A binder for this plasmid stabilization system protein from Hyphomicrobiales faces a chemically mixed site. On a largely helical surface with a short stretch of strand, aliphatic side chains lie among histidines, amides and charged groups, so covering the nonpolar parts risks taking polar groups out of water. All structures and outcomes here are computed predictions, untested by experiment.

Target sequence: MKLLVAEAAQADLQRLHTFLSDVNLESAHRAVAAITNAIDSLDLFPDRGRPSPIPFIRELIVPFGSSNYVVRYTHNAERDELIVLRIWHGRESRE

Starting nanobody sequence: QVQLQESGGGLVQAGGSLRLSCAASGRTSSIKIMGWFRQAPGKEREFVAAVELRVGLTYYADSVKGRFTISRDNAKNTVFLQMNSLKPEDTAVYYCAGDDRSDPEPFRGRADYWGKGTQVTVSS

Structure prediction before any mutation:
Amino acid sequence: MKLLVAEAAQADLQRLHTFLSDVNLESAHRAVAAITNAIDSLDLFPDRGRPSPIPFIRELIVPFGSSNYVVRYTHNAERDELIVLRIWHGRESRE
Amino acid sequence: QVQLQESGGGLVQAGGSLRLSCAASGRTSSIKIMGWFRQAPGKEREFVAAVELRVGLTYYADSVKGRFTISRDNAKNTVFLQMNSLKPEDTAVYYCAGDDRSDPEPFRGRADYWGKGTQVTVSS
């Protein structure tokens, strides 16, 4: 399977890492690891994310502490392609 | 095992640019982060830049922020360091480094894999 991380998602993760690093570097490391491991799982289980209100878009919930991160992605089974579109902290969006 | 091969070093005038490349070969699937260190004569080796290979998170030393850009090839086995606005203080041997760990402080003064280094000399 071809798994890509879009520029917007890379920027999202950079923003999240910067924010967490200002508070606690170890939390930043753990959050990036949790998100990266969750994205890696999509290589084997591309449809594990829940359907979103947007057609063909799924959202993977990544638990972290008392909250979570959300990985928004699209999966095209015919082309065996998965694109990570956005990443955000659960408290940034309540959808 | 993993082998790292640098290229692109050389002599350049102050204000100029160089682009370093580092190609990884061998069992590269375990590498989580790749980056660059440099060592000037009589100084300790210092961190320059790094990129996390899955999601593309980048890190820079304060001394190079805004002048250097790290990037990677879509093939995932090569990283590049674009060095702009070069200063004589950037003169050093530049080493490619790789590590099987991802870390918010890249490498923490060590790496699992090292290249042999490429000389960058910036004349005034």

Residues are numbered sequentially along each chain, not by an antibody scheme. In the starting model, the nanobody's CDR2 loop supplies most contacts. Its Arg54 forms salt bridges with target Asp40 and Asp43, while Val55, Leu57, Thr58 and Tyr59 meet the helix carrying target Leu13, Gln14 and His17. In CDR3, Pro104 and Glu105 reach target His29 and Leu25, respectively. This design is the current lead until another outranks it, and every change is made to the nanobody.

## Trial 1: positions 56, 58 and 104

Gly56Ala, Thr58Trp and Pro104His together rank worse. Previously, Gly56 grazes target Gln10, Thr58 hydrogen-bonds to target Gln14, and Pro104 rests on target His29. Tryptophan removes the threonine hydroxyl and adds bulk, but the variant cannot be placed reliably, so the cause is uncertain.

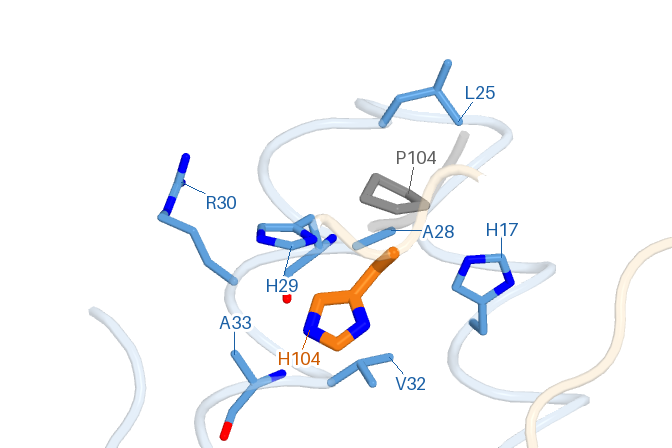
Pro104His near target His29, with the variant overlaid on the earlier pose, the old side chain gray, the new one orange and target residues blue. The close-ups each come from a single predicted structure, whose polar contacts are dashed; the text goes by what most predictions agree on, which may be fewer bonds.

## Trial 2: position 57

Leu57Tyr is predicted to weaken binding. Leucine lies against target Gln14, His17 and Val32, whereas the tyrosine variant has no dependable docking arrangement. A longer, flat ring with a hydroxyl may fit this space less well than a branched aliphatic group.

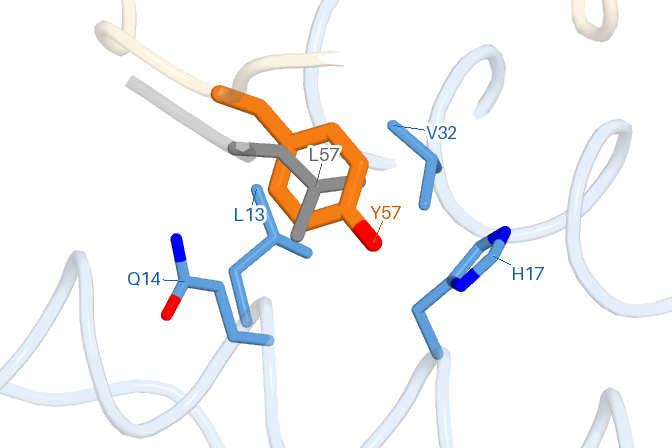
Leu57Tyr beside target Leu13, Gln14, His17 and Val32.

## Trial 3: positions 54, 55 and 59

The calculation strongly disfavors Arg54Lys with Val55Thr and Tyr59Phe. These changes alter the salt-bridging group, put a hydroxyl where valine meets target Leu13, and remove one from the ring against target His17. Each looks conservative, yet together they leave the binding mode unresolved.

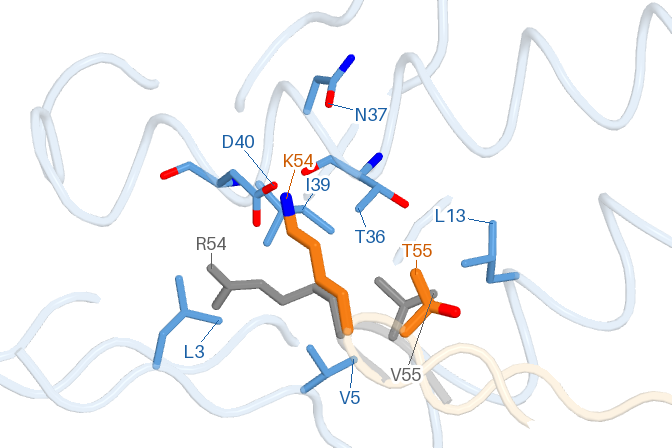
Arg54Lys and Val55Thr, overlaid on the earlier pose, near target Leu13, Thr36 and Asp40.

## Trial 4: positions 54, 56 and 108

Combining Arg54Lys, Gly56Ser and Arg108His gives a worse ranking, again without a trustworthy pose. Of the original residues, only Arg54 engages the target substantially. Lysine keeps its charge but lacks the broad guanidinium group, which may matter for bridging two aspartates, although the other changes could also contribute.

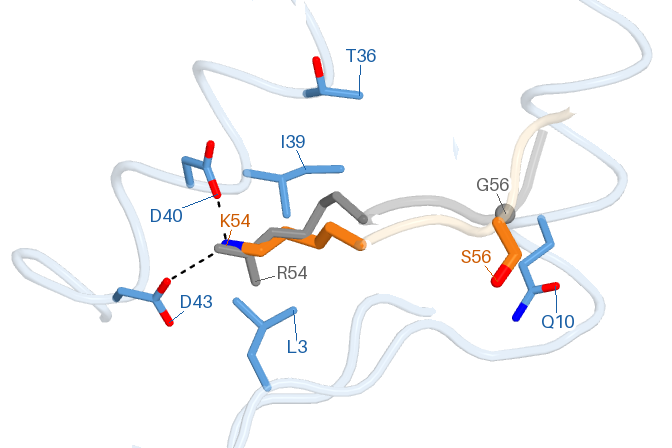
Arg54Lys and Gly56Ser near target Gln10, Asp40 and Asp43.

## Trial 5: position 54

The Arg54Tyr variant is expected to be a weaker binder. A neutral ring cannot form salt bridges with target Asp40 and Asp43, and the model no longer settles on an orientation. This single change suggests that those ion pairs help anchor the nanobody.

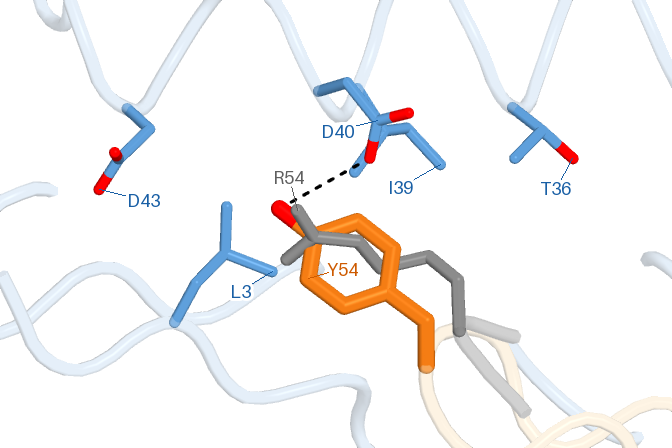
Arg54Tyr near target Thr36, Asp40 and Asp43.

## Trial 6: position 104

Pro104Ile is predicted to strengthen binding, and the variant becomes the current lead. Like proline, isoleucine leans on target His29. Neighboring Glu105 now contacts and hydrogen-bonds to that histidine, and Arg54 reaches target Leu3. Releasing proline's backbone constraint may let the loop seat better while keeping a nonpolar contact.

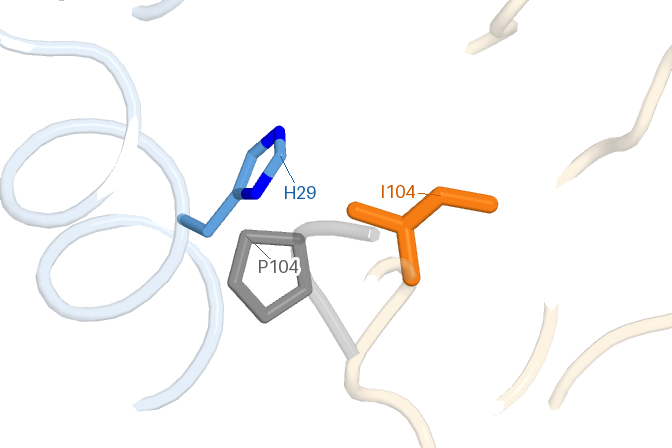
Pro104Ile against target His29, with the old binder overlaid on the new pose.

## Trial 7: positions 54, 102 and 111

With Arg54Ser, Ser102Ala and Ala111Pro, the design ranks far worse. In the current lead, Arg54 lies along target Leu3 and Val5 while pairing with both aspartates; Ser102 only skims the surface, and Ala111 has no lasting contact. Serine's lack of reach and charge is a plausible cause, but the new complex is too uncertain to show it.

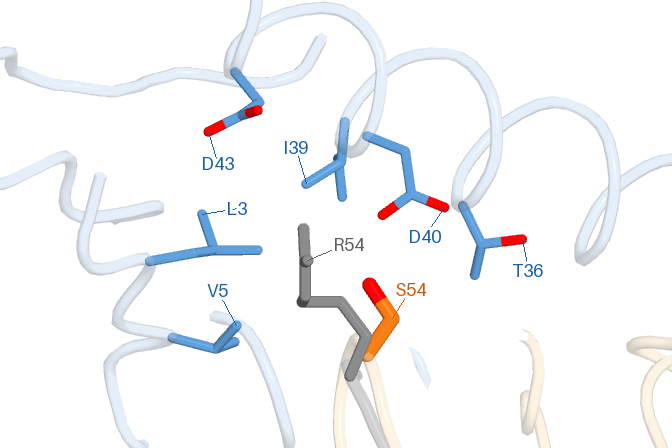
Arg54Ser near target Leu3, Val5, Asp40 and Asp43.

## Trial 8: positions 52, 54 and 104

Glu52Lys, Arg54Val and Ile104Leu are strongly disfavored as a group. They reverse a charge near target Thr36, remove the arginine's salt bridges and reshape the side chain on target His29. No credible pose emerges, so the added lysine does not appear to compensate, and leucine cannot be judged separately.

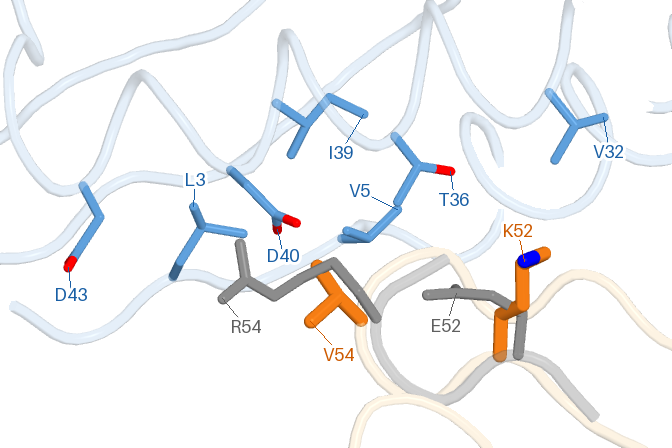
Arg54Val and Glu52Lys near target Thr36, Asp40 and Asp43.

## Trial 9: positions 54, 59 and 103

A much weaker binder is expected from Arg54Asn, Tyr59Gly and Asp103Ser. Both the charge facing the target's aspartates and the ring against target His17 disappear, whereas Asp103 only brushes target His29 to begin with. Either major loss could explain why the model cannot position this variant.

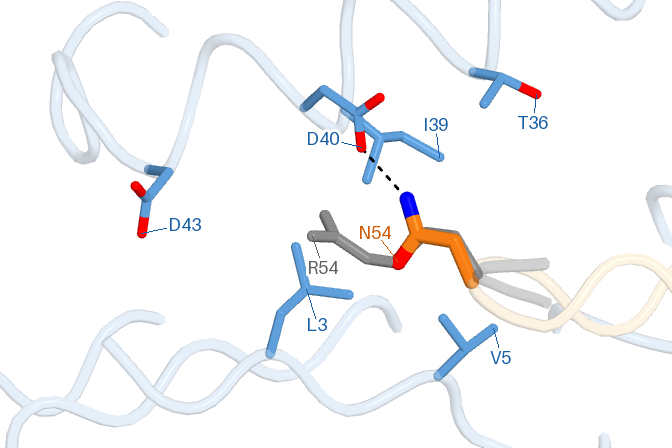
Arg54Asn near target Leu3, Asp40 and Asp43.

## Trial 10: positions 52, 102 and 103

Glu52His, Ser102Asn and Asp103Asn rank far better, and all three enter the current lead. Three marginal contacts become substantial. His52 meets target Val32, Asn103 lies on target Ala33, and Asn102 covers target Thr36 while hydrogen-bonding to target Asn37 and Asp40. Val55 also gains contact with target Thr36.

An amide reaches farther than serine's hydroxyl and can both donate and accept hydrogen bonds. Removing two carboxylates may also lower the cost of burial near an acidic patch. The gain belongs to the combination.

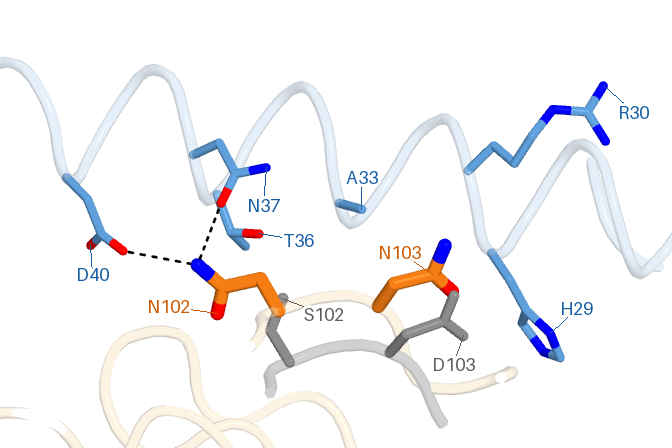
Ser102Asn and Asp103Asn beside target Ala33, Thr36, Asn37 and Asp40.

## Trial 11: position 54

Arg54His is predicted to weaken binding greatly. Histidine hydrogen-bonds to target Asp40, but the salt bridges and the contact with target Leu3 are gone. Shorter and mostly neutral, it apparently cannot serve both aspartates.

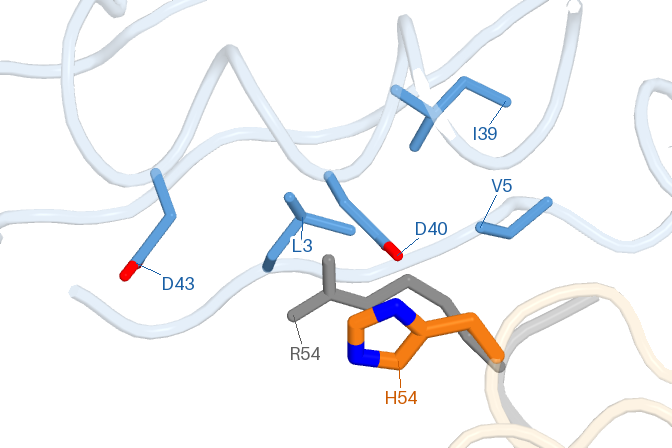
Arg54His near target Leu3, Asp40 and Asp43.

## Trial 12: position 102

The calculation disfavors Asn102Lys. Although lysine might seem suited to target Asp40, it holds no steady contact, giving up asparagine's interactions with target Thr36, Asn37 and Asp40. Asn103 also leaves target Ala33. Gains by Leu57 at target Leu13 and Thr58 at target Gln14 do not make up the difference, suggesting that a well-placed amide matters more here than complementary charge.

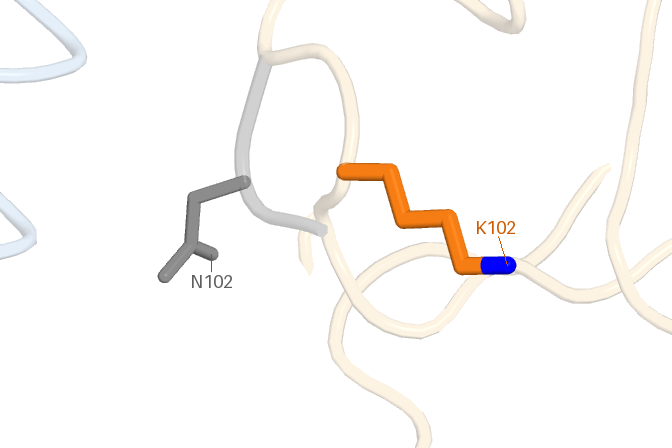
Asn102Lys, with the old binder overlaid on the new pose and no target residue close enough to draw.

## Trial 13: positions 30, 52 and 108

Ser30Gly, His52Asn and Arg108Lys together rank better and are carried forward. The contacts do not explain why. Nanobody positions 30 and 108 make no persistent contact before or after, and position 52 trades its hold on target Val32 for a light touch on target Thr36.

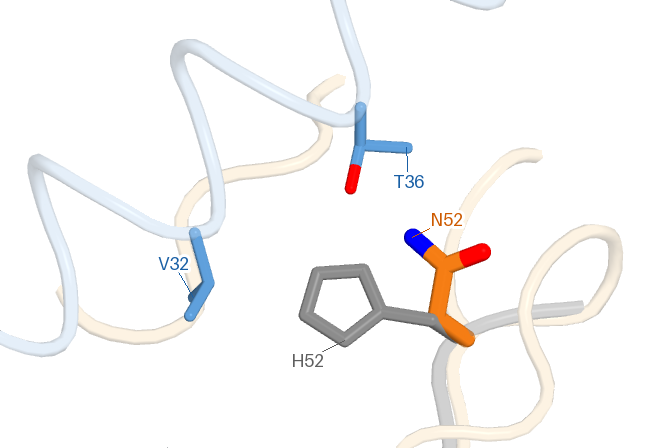
His52Asn near target Val32 and Thr36.

## Trial 14: positions 57, 59 and 103

Predicted binding falls sharply with Leu57Trp, Tyr59Trp and Asn103Ser. In the current lead, Leu57 nestles among target Leu13, Gln14, His17 and Val32, Tyr59 adjoins target His17, and Asn103 covers target Ala33. The variant's placement is unreliable. Crowding by two indoles would fit the earlier tyrosine result at 57, but no change is isolated.

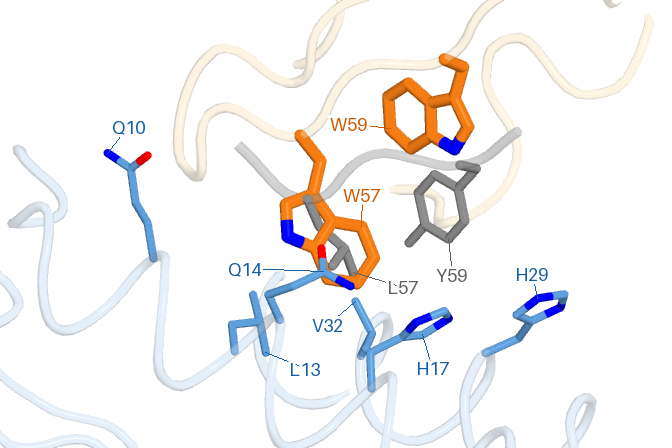
Leu57Trp and Tyr59Trp near target Leu13, Gln14, His17 and Val32.

## Trial 15: positions 54, 102 and 105

The set Arg54Thr, Asn102Ser and Glu105Trp ranks far worse. Thr54 touches target Thr36 and Ile39 and hydrogen-bonds to target Asp40, but forms no salt bridge. Ser102 loses the amide's hydrogen bonds, and both Trp105 and Ile104 leave target His29. New contacts, including Phe107 with target Leu25, apparently cannot offset losses in both loops.

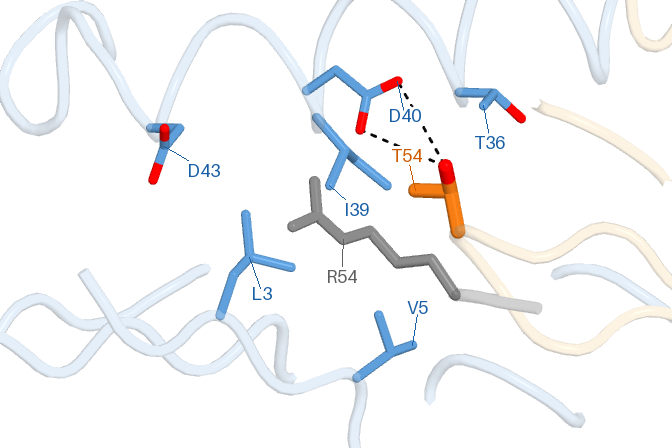
Arg54Thr near target Thr36, Ile39 and Asp40.

## Trial 16: position 54

Arg54Val alone is strongly disfavored. Valine rests on target Thr36 but offers the aspartates no partner. The effect spreads to CDR3, where Asn102 loses its hydrogen bond to target Asp40, Glu105 loses its bond to target His29, and Asn103 leaves target Ala33. Despite some new contacts, such as an Asn52 hydrogen bond to target Thr36, this suggests that arginine helps align the wider interface.

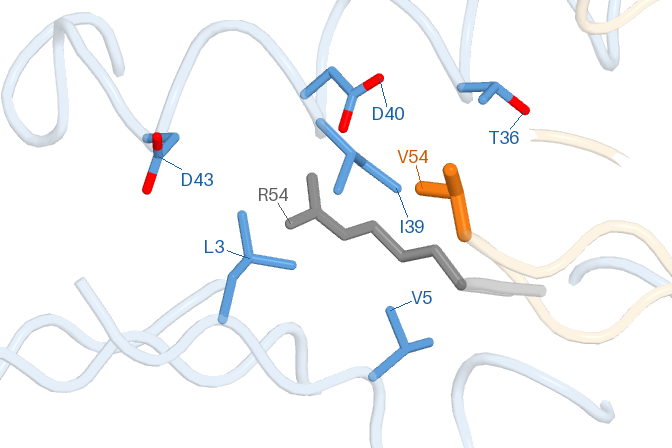
Arg54Val near target Thr36, Asp40 and Asp43.

## The resulting design

The best design comes from trial 13 and ranks far above the start, with a confidently modelled interface. It carries Ser30Gly, Glu52Asn, Ser102Asn, Asp103Asn, Pro104Ile and Arg108Lys.

Final nanobody sequence: QVQLQESGGGLVQAGGSLRLSCAASGRTSGIKIMGWFRQAPGKEREFVAAVNLRVGLTYYADSVKGRFTISRDNAKNTVFLQMNSLKPEDTAVYYCAGDDRNNIEPFKGRADYWGKGTQVTVSS

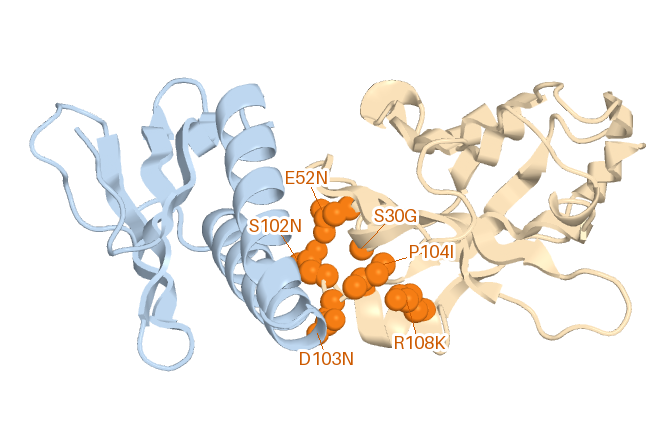
The final complex, with the target pale blue, the binder pale orange and side chains that differ from the start as orange spheres.

## What the target asks of a binder

Above all, the predictions favor arginine at nanobody position 54, spanning target Asp40 and Asp43 and lying against target Leu3. Every variant lacking it ranks worse. In the final model, nanobody Lys32 also pairs with target Asp40, though that position is never varied.

The rest of CDR2 is favored as it begins, with compact aliphatic side chains at 55 and 57 against target Leu13 and its surroundings, and tyrosine at 59 against target His17. Only position 57 is tested alone. In CDR3, the predictions favor asparagine at 102 for target Asn37 and Asp40, and isoleucine at 104 against target His29, to which Glu105 hydrogen-bonds. Neutral amides at 52 and 103 are supported only in combination with other changes.

The calculations argue against replacing Arg54, putting an aromatic ring at 57, or exchanging the amide at 102 for lysine merely because an acid lies nearby.